# A nanobody against a DUF493 protein

One tyrosine supplies the only aromatic ring in a binding site made largely of aliphatic side chains. The site belongs to a DUF493 domain-containing protein from Cryomorphaceae, and spans helices and both ends of the chain shown, which may be a single domain of the protein.

Target: MNESDFERVKRTLDETHDWPAVFLFKFIVPSNIEKIARVEALFNSETAEIRLKESRNGKYTSISAREAMTSSESVLDCYKKASEIEGLIAL

Starting nanobody: EVQLVESGGGVVQPGGSLRLSCVASRIPFFFSSLAWYRQTPGNQRDWLATIYMLGNKIYADSVKGRFTVSRDNAKNTVYLQMNSLRPEDTALYYCRDEDTGYWGQGTLVTVSS

This is the structural model for those sequences.
């Protein structure tokens, strides 16, 4: 995500949400224990609702997480950190 | 309501190239997954490529290595670069917002000598 995208997305999120708000994240990663753990670590294990589902052939894992986010910056930070995980797709 | 407008179709010789564009409006473009499909008469629409919000791309085997999908978030536009075109690539090309299921109107590509 480049700097100009960050500002546009931040504005869009602030226009469409009252913070704090529950946000749904959906990620797909290669079925690799380290990558799955890195995605799970993006969220507070005490408060986040996380669901995992493995693809039919076992090559990919879908991760859905619901978490109350405090700001548009916190949402964008989550996507920024997620983007560092090789092979991750955000939905 | 969502609007998707494809352009860039035309007539091209075998081996040639075209770049298709799809301009989207009234969607949260950054968060959207956008895809290209094509259709020949009497057939279902075939999926070609998808580009996701963080820029990851997947391709149908039939077009890997020849077609490239890309996005420009500042212009709310997704592109399909088509190289090494073959007569069997002749089709109506559609862009689709995978999150809402809305389709564009299509742009015609004809590959013919």
């Amino acid at each position: 995500m480049n700097e100009s995208d960050f500002e546009r997305v931040k504005r869009t999120l602030d226009e469409t949400h009252d913070w704090p708000a529950v946000f749904l994240f959906k990620f797909i990663v290669p079925s690799n224990i380290e990558k799955i753990a890195r995605v799970e670590a993006l969220f507070n294990s005490e408060t986040a609702e996380i669901r995992l589902k493995e693809s039919r052939n076992g090559k990919y894992t879908s991760i859905s997480a619901r978490e109350a986010m405090t700001s548009s910056e916190s949402v964008l930070d989550c996507y920024k950190k997620a983007s560092e995980i090789e092979g991750l797709i955000a939905l | 309501e969502v609007q998707l407008v494809e352009s860039g179709g035309g007539v091209v010789q075998p081996g040639g190239s075209l770049r298709l564009s799809c301009v989207a409006s009234r969607i949260p473009f950054f968060f959207s997954s956008l895809a290209w499909y094509r259709q020949t008469p009497g057939n279902q629409r075939d999926w070609l490529a998808t580009i996701y919000m963080l820029g990851n791309k997947i391709y149908a085997d039939s077009v890997k290595g020849r077609f490239t999908v890309s996005r420009d978030n500042a212009k709310n536009t997704v592109y399909l670069q088509m190289n090494s075109l073959r007569p069997e690539d002749t089709a109506l090309y559609y862009c689709r917002d995978e999150d809402t299921g809305y389709w564009g109107q299509g742009t015609l590509v004809t590959v013919s000598s």

Numbering is sequential along each chain and follows no antibody scheme. All structures and binding outcomes here are computed, and none is measured.

In the nanobody's CDR1, F30 and F31 meet the target's first helix, and F31 also reaches that tyrosine, Y79. In CDR2, Y52, M53, L54 and N56 cover the stretch from target Y79 to L91. Framework residue N73 hydrogen-bonds to target D5. Each trial mutates the template, the best design so far, and is compared with it.

## Trial 1: S33T

S33, in CDR1, only grazes target L91. The variant ranks about the same, and the template stands. Threonine grazes L91 too, so its extra methyl group apparently finds little to do.

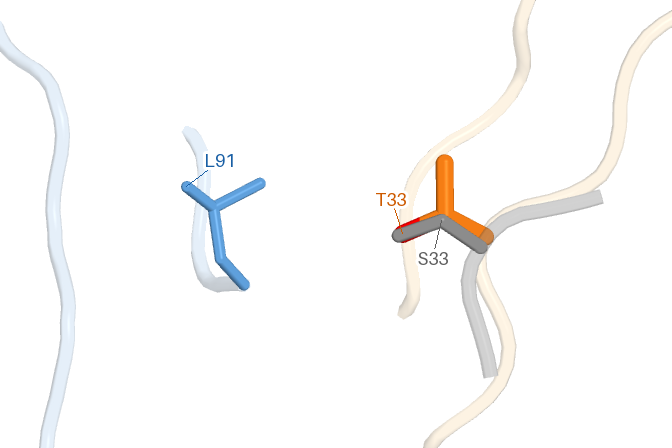
S33T beside target L91, with the old side chain gray, the new one orange and target residues blue. Each close-up shows one of several predicted models, with close polar atoms joined by dashes; the description keeps to bonds found in a majority of the models.

## Trial 2: F30Q/Y52K/N56T

F30 rests on target M1 and V9, and Y52 on target I89 and L91. N56 touches I89 and hydrogen-bonds to the backbone of target L88. The variant ranks far worse, with no reliable binding pose. Replacing rings with polar chains probably leaves hydrophobic surface poorly covered, although no single mutation can be blamed.

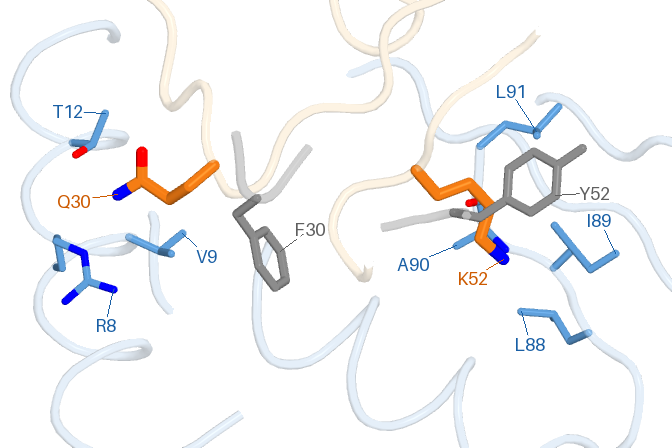
F30Q and Y52K with target V9, I89 and L91.

## Trial 3: F31I

F31 lies against target V9, L13 and Y79. Isoleucine is far inferior by the score, and the complex has no dependable geometry. Both side chains are hydrophobic, which suggests that the reach and flat shape of the ring matter.

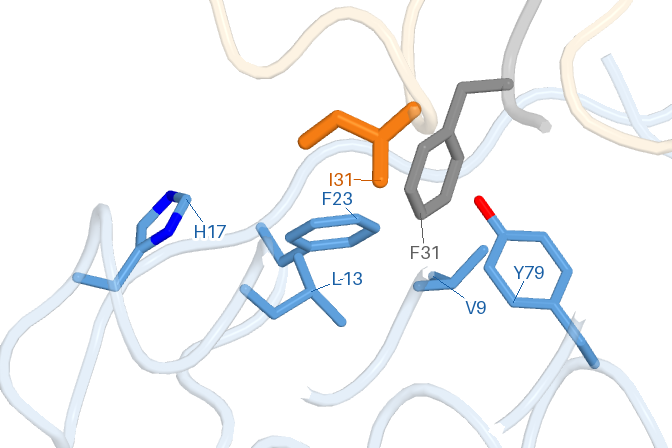
F31I among target V9, L13 and Y79.

## Trial 4: S33D/Y52G/N56D

S33 and Y52 share target L91, while Y52 and N56 share target I89. This combination ranks much worse and cannot be placed with confidence. Glycine removes a ring and the aspartates bring charge toward nonpolar side chains, either of which could be costly.

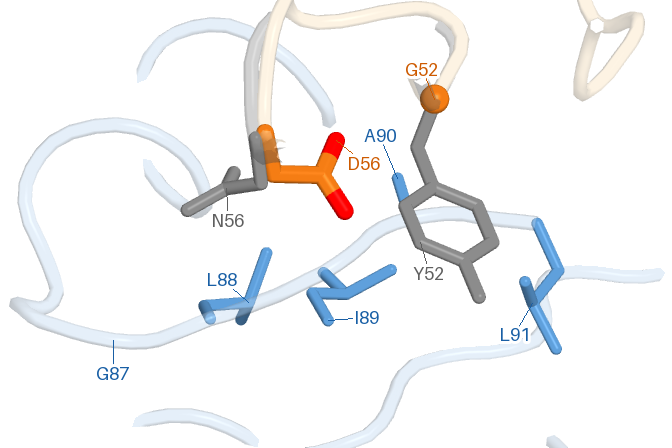
Y52G and N56D overlaid on the template's pose, near target I89 and L91.

## Trial 5: S32H

S32, in CDR1, has no lasting contact with the target. The variant ranks better and becomes the template. Histidine makes no lasting contact either, so the gain has no direct explanation, though an effect on loop shape is possible. In the new model, L54 also reaches target Y79, and N56 touches target I89 without a steady hydrogen bond to L88.

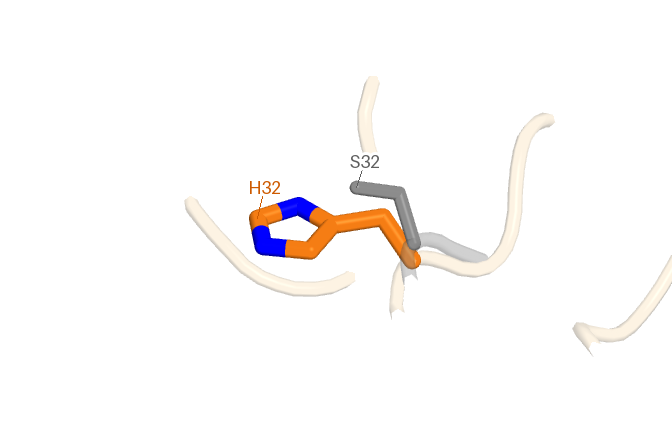
S32H, with no target residue near enough to draw.

## Trial 6: F31A/M53T/N56K

F31 and M53 both contact target Y79, with M53 also on target A90 and N56 on I89. By the score, the result is far inferior, and its pose is uncertain. Shortening both partners of Y79 plausibly hollows out the interface, but the lysine may contribute too.

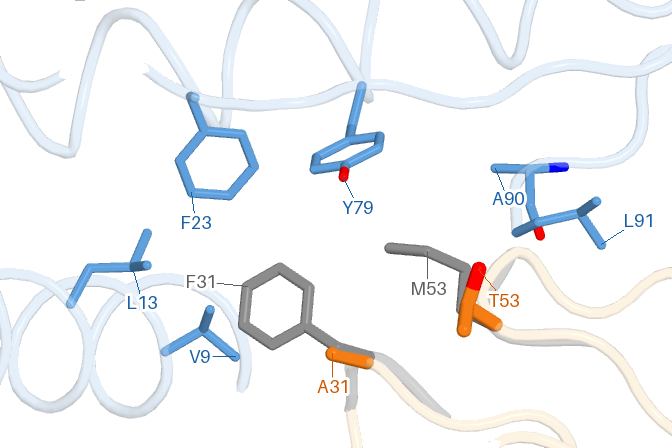
F31A and M53T overlaid on the template's pose, around target V9, Y79 and A90.

## Trial 7: L54D

L54, in CDR2, sits against target Y79, S83 and A90. With aspartate, the design ranks far worse and no convincing pose emerges. A carboxylate is costly to strip of water, and this patch offers no positive charge in return.

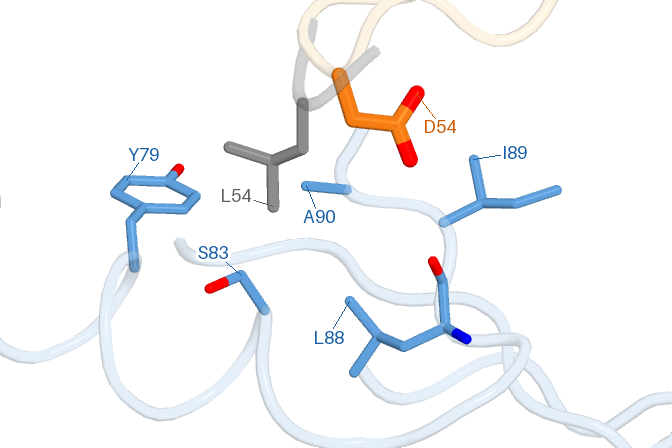
L54D facing target Y79, S83 and A90.

## Trial 8: N56L

N56 leans on target I89. The leucine variant is much inferior by the score and lacks a trustworthy pose. Leucine might seem a natural partner for isoleucine, but it cannot replace the amide's hydrogen bonding. The bond to target L88 seen at the start may matter, even though it is not steady in this template.

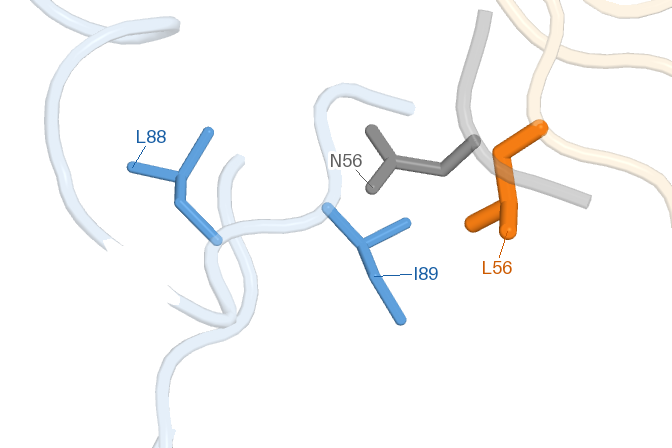
N56L next to target L88 and I89.

## Trial 9: L54T

The leucine at position 54 covers target Y79, S83 and A90. Threonine ranks far worse, leaving the binding mode unresolved. Since it is neutral, charge alone cannot explain this position's sensitivity. Threonine and aspartate probably both lack the nonpolar bulk that leucine supplies.

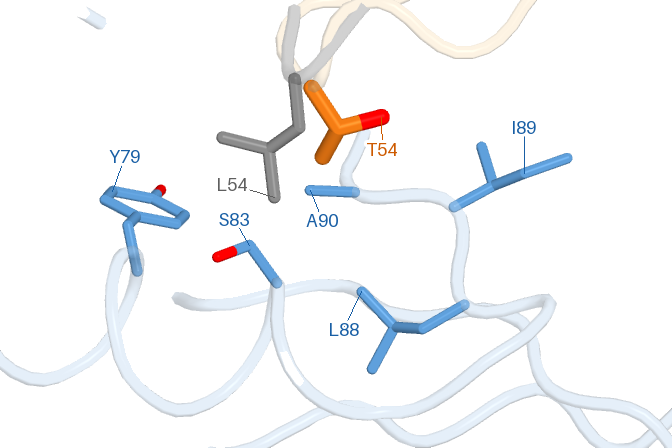
L54T overlaid on the template's pose, by target Y79, S83 and A90.

## Trial 10: F30L/Y52F/N56P

F30 contacts target M1 and V9, Y52 contacts I89 and L91, and N56 contacts I89. The variant is far inferior by the score, with no credible pose. The first two mutations are conservative, whereas proline removes the amide and constrains the backbone. It is a reasonable suspect, but is not tested separately.

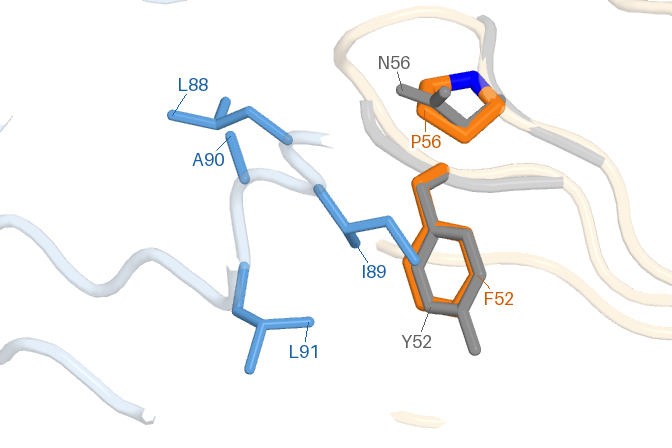
Y52F and N56P overlaid on the template's pose, along target L88 to L91.

## Trial 11: F30H/F31N/Y52H

These aromatic residues cover target M1, V9, L13, Y79, I89 and L91 between them. Their replacement ranks much worse, and the nanobody finds no assured position. Histidine and asparagine are smaller and more polar, so the set likely sacrifices hydrophobic burial across the site.

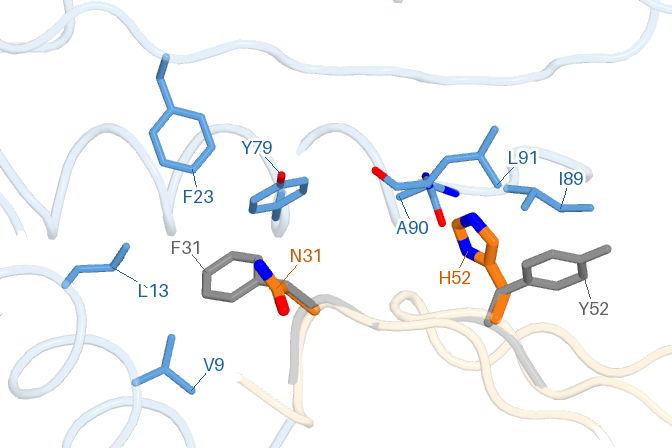
F31N and Y52H overlaid on the template's pose, with target V9, Y79, I89 and L91.

## Trial 12: P28L/L34F/D99N

P28 and L34 in CDR1, and D99 in CDR3, have no persistent target contacts. The variant is superior by the score and becomes the template, retaining S32H. L28 brushes target T12, while F34 and N99 stay out of steady contact. That light touch explains little, and changes in loop flexibility, internal packing or charge could all contribute. N56 regains its hydrogen bond to target L88, and L54 draws back from Y79.

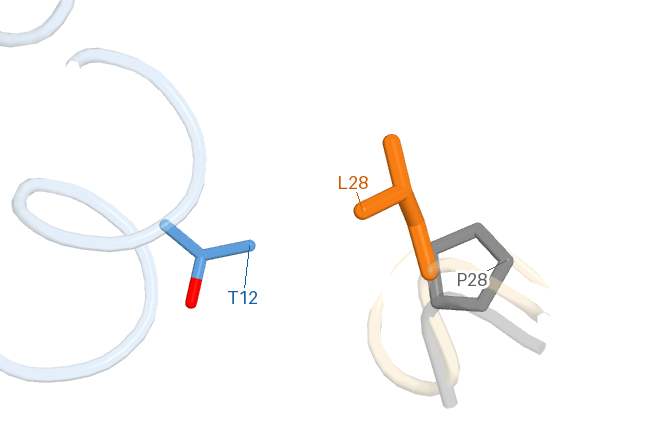
P28L near target T12.

## Trial 13: F30I/F31T/N56I

F30 and F31 flank target V9, and N56 bonds to the backbone of target L88. The design ranks far worse and yields no dependable pose. It loses both rings and the amide, and other mutations at 31 and 56 are already damaging alone.

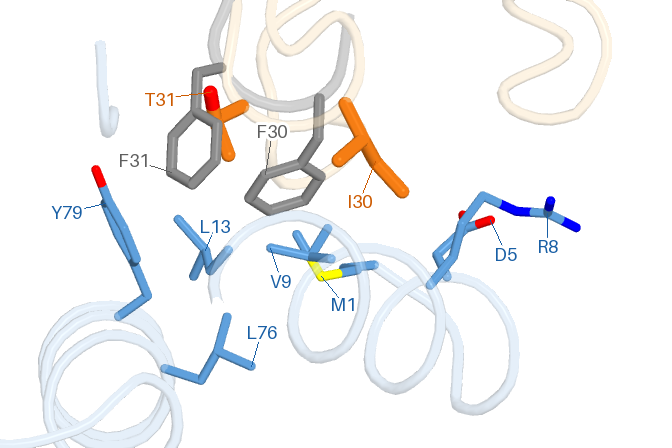
F30I and F31T against target M1, V9, L13 and Y79.

## Trial 14: L54N

In this template, L54 touches target S83 and A90. Asparagine proves far inferior by the score, and no pose is well supported. It branches like leucine but ends in a polar amide, strengthening the inference that this spot needs a nonpolar tip.

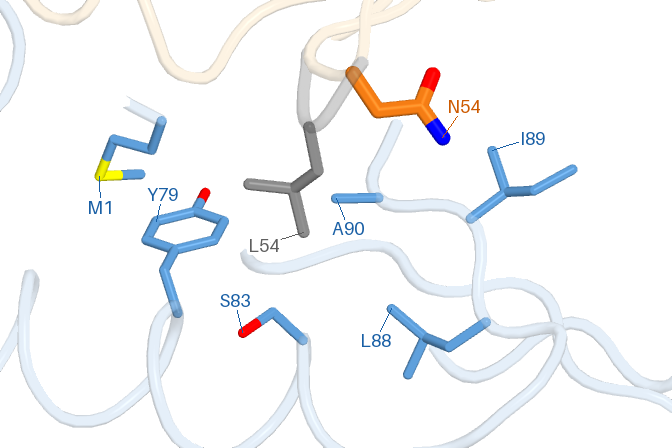
L54N beside target S83 and A90.

## Trial 15: L28T/M53I/N56M

L28 skims target T12, M53 rests on target Y79 and A90, and N56 engages L88 and I89. The variant ranks far worse. T28 and I53 keep their predecessors' partners, M56 lies on target G87 and I89, and L54 gains Y79. The hydrogen bond to L88 disappears, and the added packing may not compensate, though the other mutations could share responsibility.

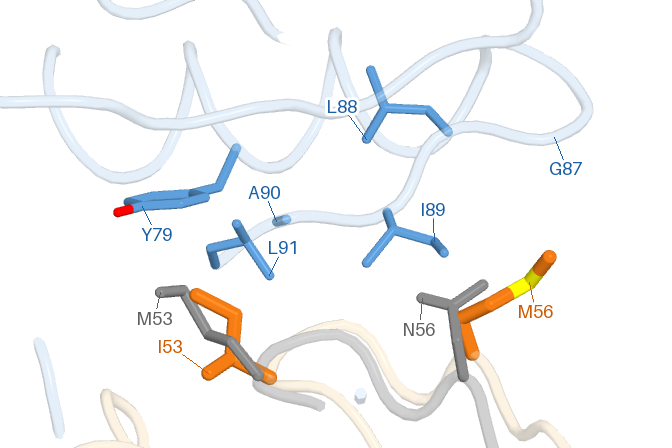
M53I and N56M with target Y79, G87, I89 and A90.

## Trial 16: F30D/L54V/N56V

F30 meets target M1 and V9, L54 meets S83 and A90, and N56 bonds to L88. The combination is much inferior by the score, with its placement in doubt. Likely costs include a charge on hydrophobic surface, shorter reach at 54 and the missing amide at 56.

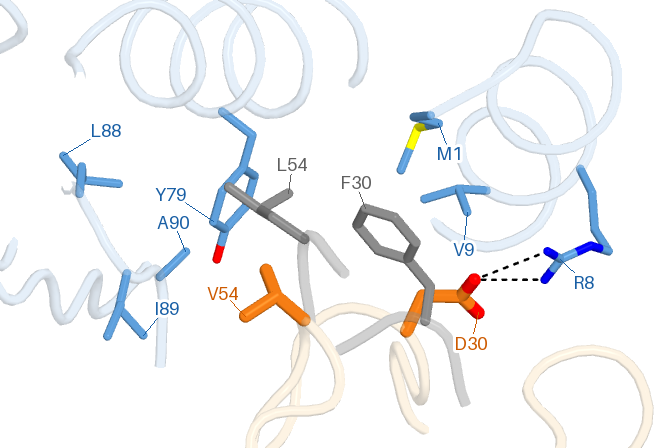
F30D and L54V near target M1, V9 and A90.

## Trial 17: F31Y

The phenyl ring of F31 nestles among target V9, L13 and Y79. Tyrosine ranks far worse. It keeps the same neighbors, so contacts alone do not explain the drop. Its hydroxyl may be crowded or buried without a partner, which, together with F31I, suggests a close fit to phenylalanine.

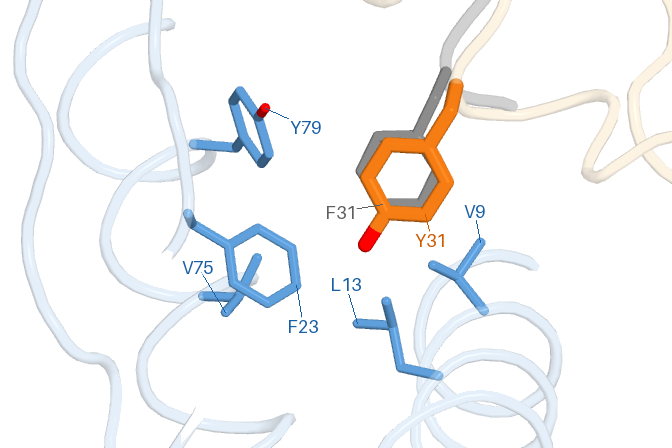
F31Y among target V9, L13 and Y79.

## Trial 18: Y52V/M53V/L54E

This run of CDR2 covers target Y79, S83 and I89 to L91. Mutating it gives a design far inferior by the score, without a reliable pose. The valines probably cover less surface, and glutamate puts charge where other polar residues fare badly.

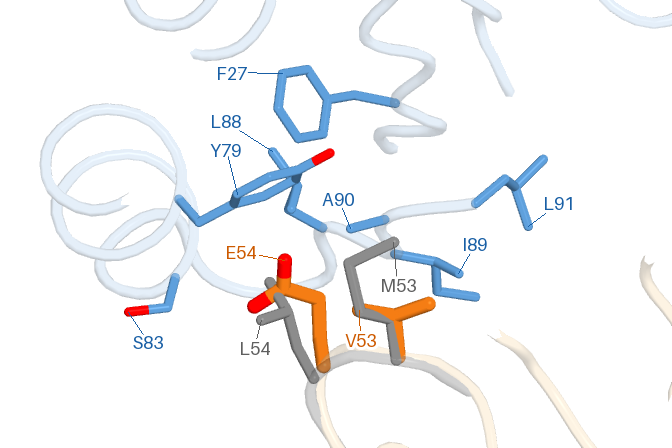
M53V and L54E overlaid on the template's pose, facing target Y79, S83 and A90.

## Trial 19: L54T

The mutation from trial 9 recurs, now with L54 on target S83 and A90. Again it ranks far worse and the pose is unresolved. The apparent need for leucine's nonpolar bulk thus holds in both templates.

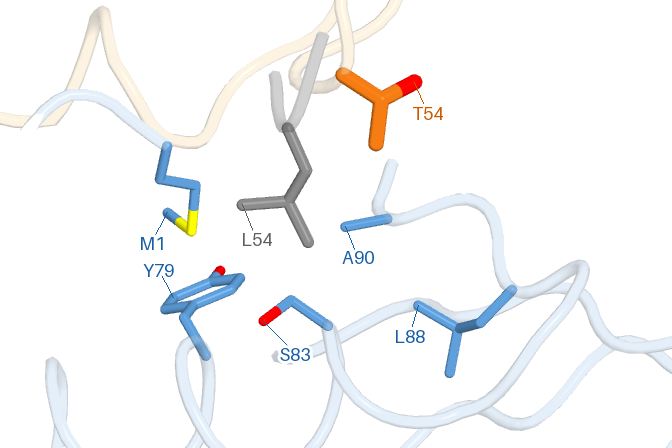
L54T near target S83 and A90.

## What the target wants from a binder

The best design comes from trial 12 and carries P28L/S32H/L34F/D99N. It ranks far better than the start, and its predicted interface, which is moderately confident, keeps the original main contacts.

Final nanobody: EVQLVESGGGVVQPGGSLRLSCVASRILFFFHSFAWYRQTPGNQRDWLATIYMLGNKIYADSVKGRFTVSRDNAKNTVYLQMNSLRPEDTALYYCRDENTGYWGQGTLVTVSS

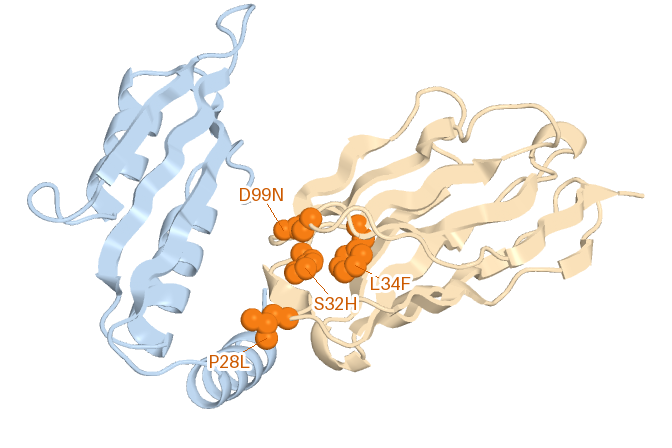
The final complex, with the target pale blue, the nanobody pale orange and side chains that differ from the start as orange spheres.

The predictions favor phenylalanine at nanobody position 31, against target V9, L13 and Y79, and leucine at 54, against target S83 and A90. At 56 they favor asparagine, whose amide can bond to the target's L88 backbone. Single mutations support each preference.

Nanobody F30, Y52 and M53 add hydrophobic cover over target M1, V9, Y79 and I89 to L91. Keeping them is prudent, although they are only mutated in combinations. The bond from nanobody N73 to target D5 persists but goes untested.

The predictions disfavor polar side chains at 54, hydrophobic ones at 56, and either isoleucine or tyrosine at 31. They favor preserving this interface and varying loop positions with little or no target contact, where all the gains arise.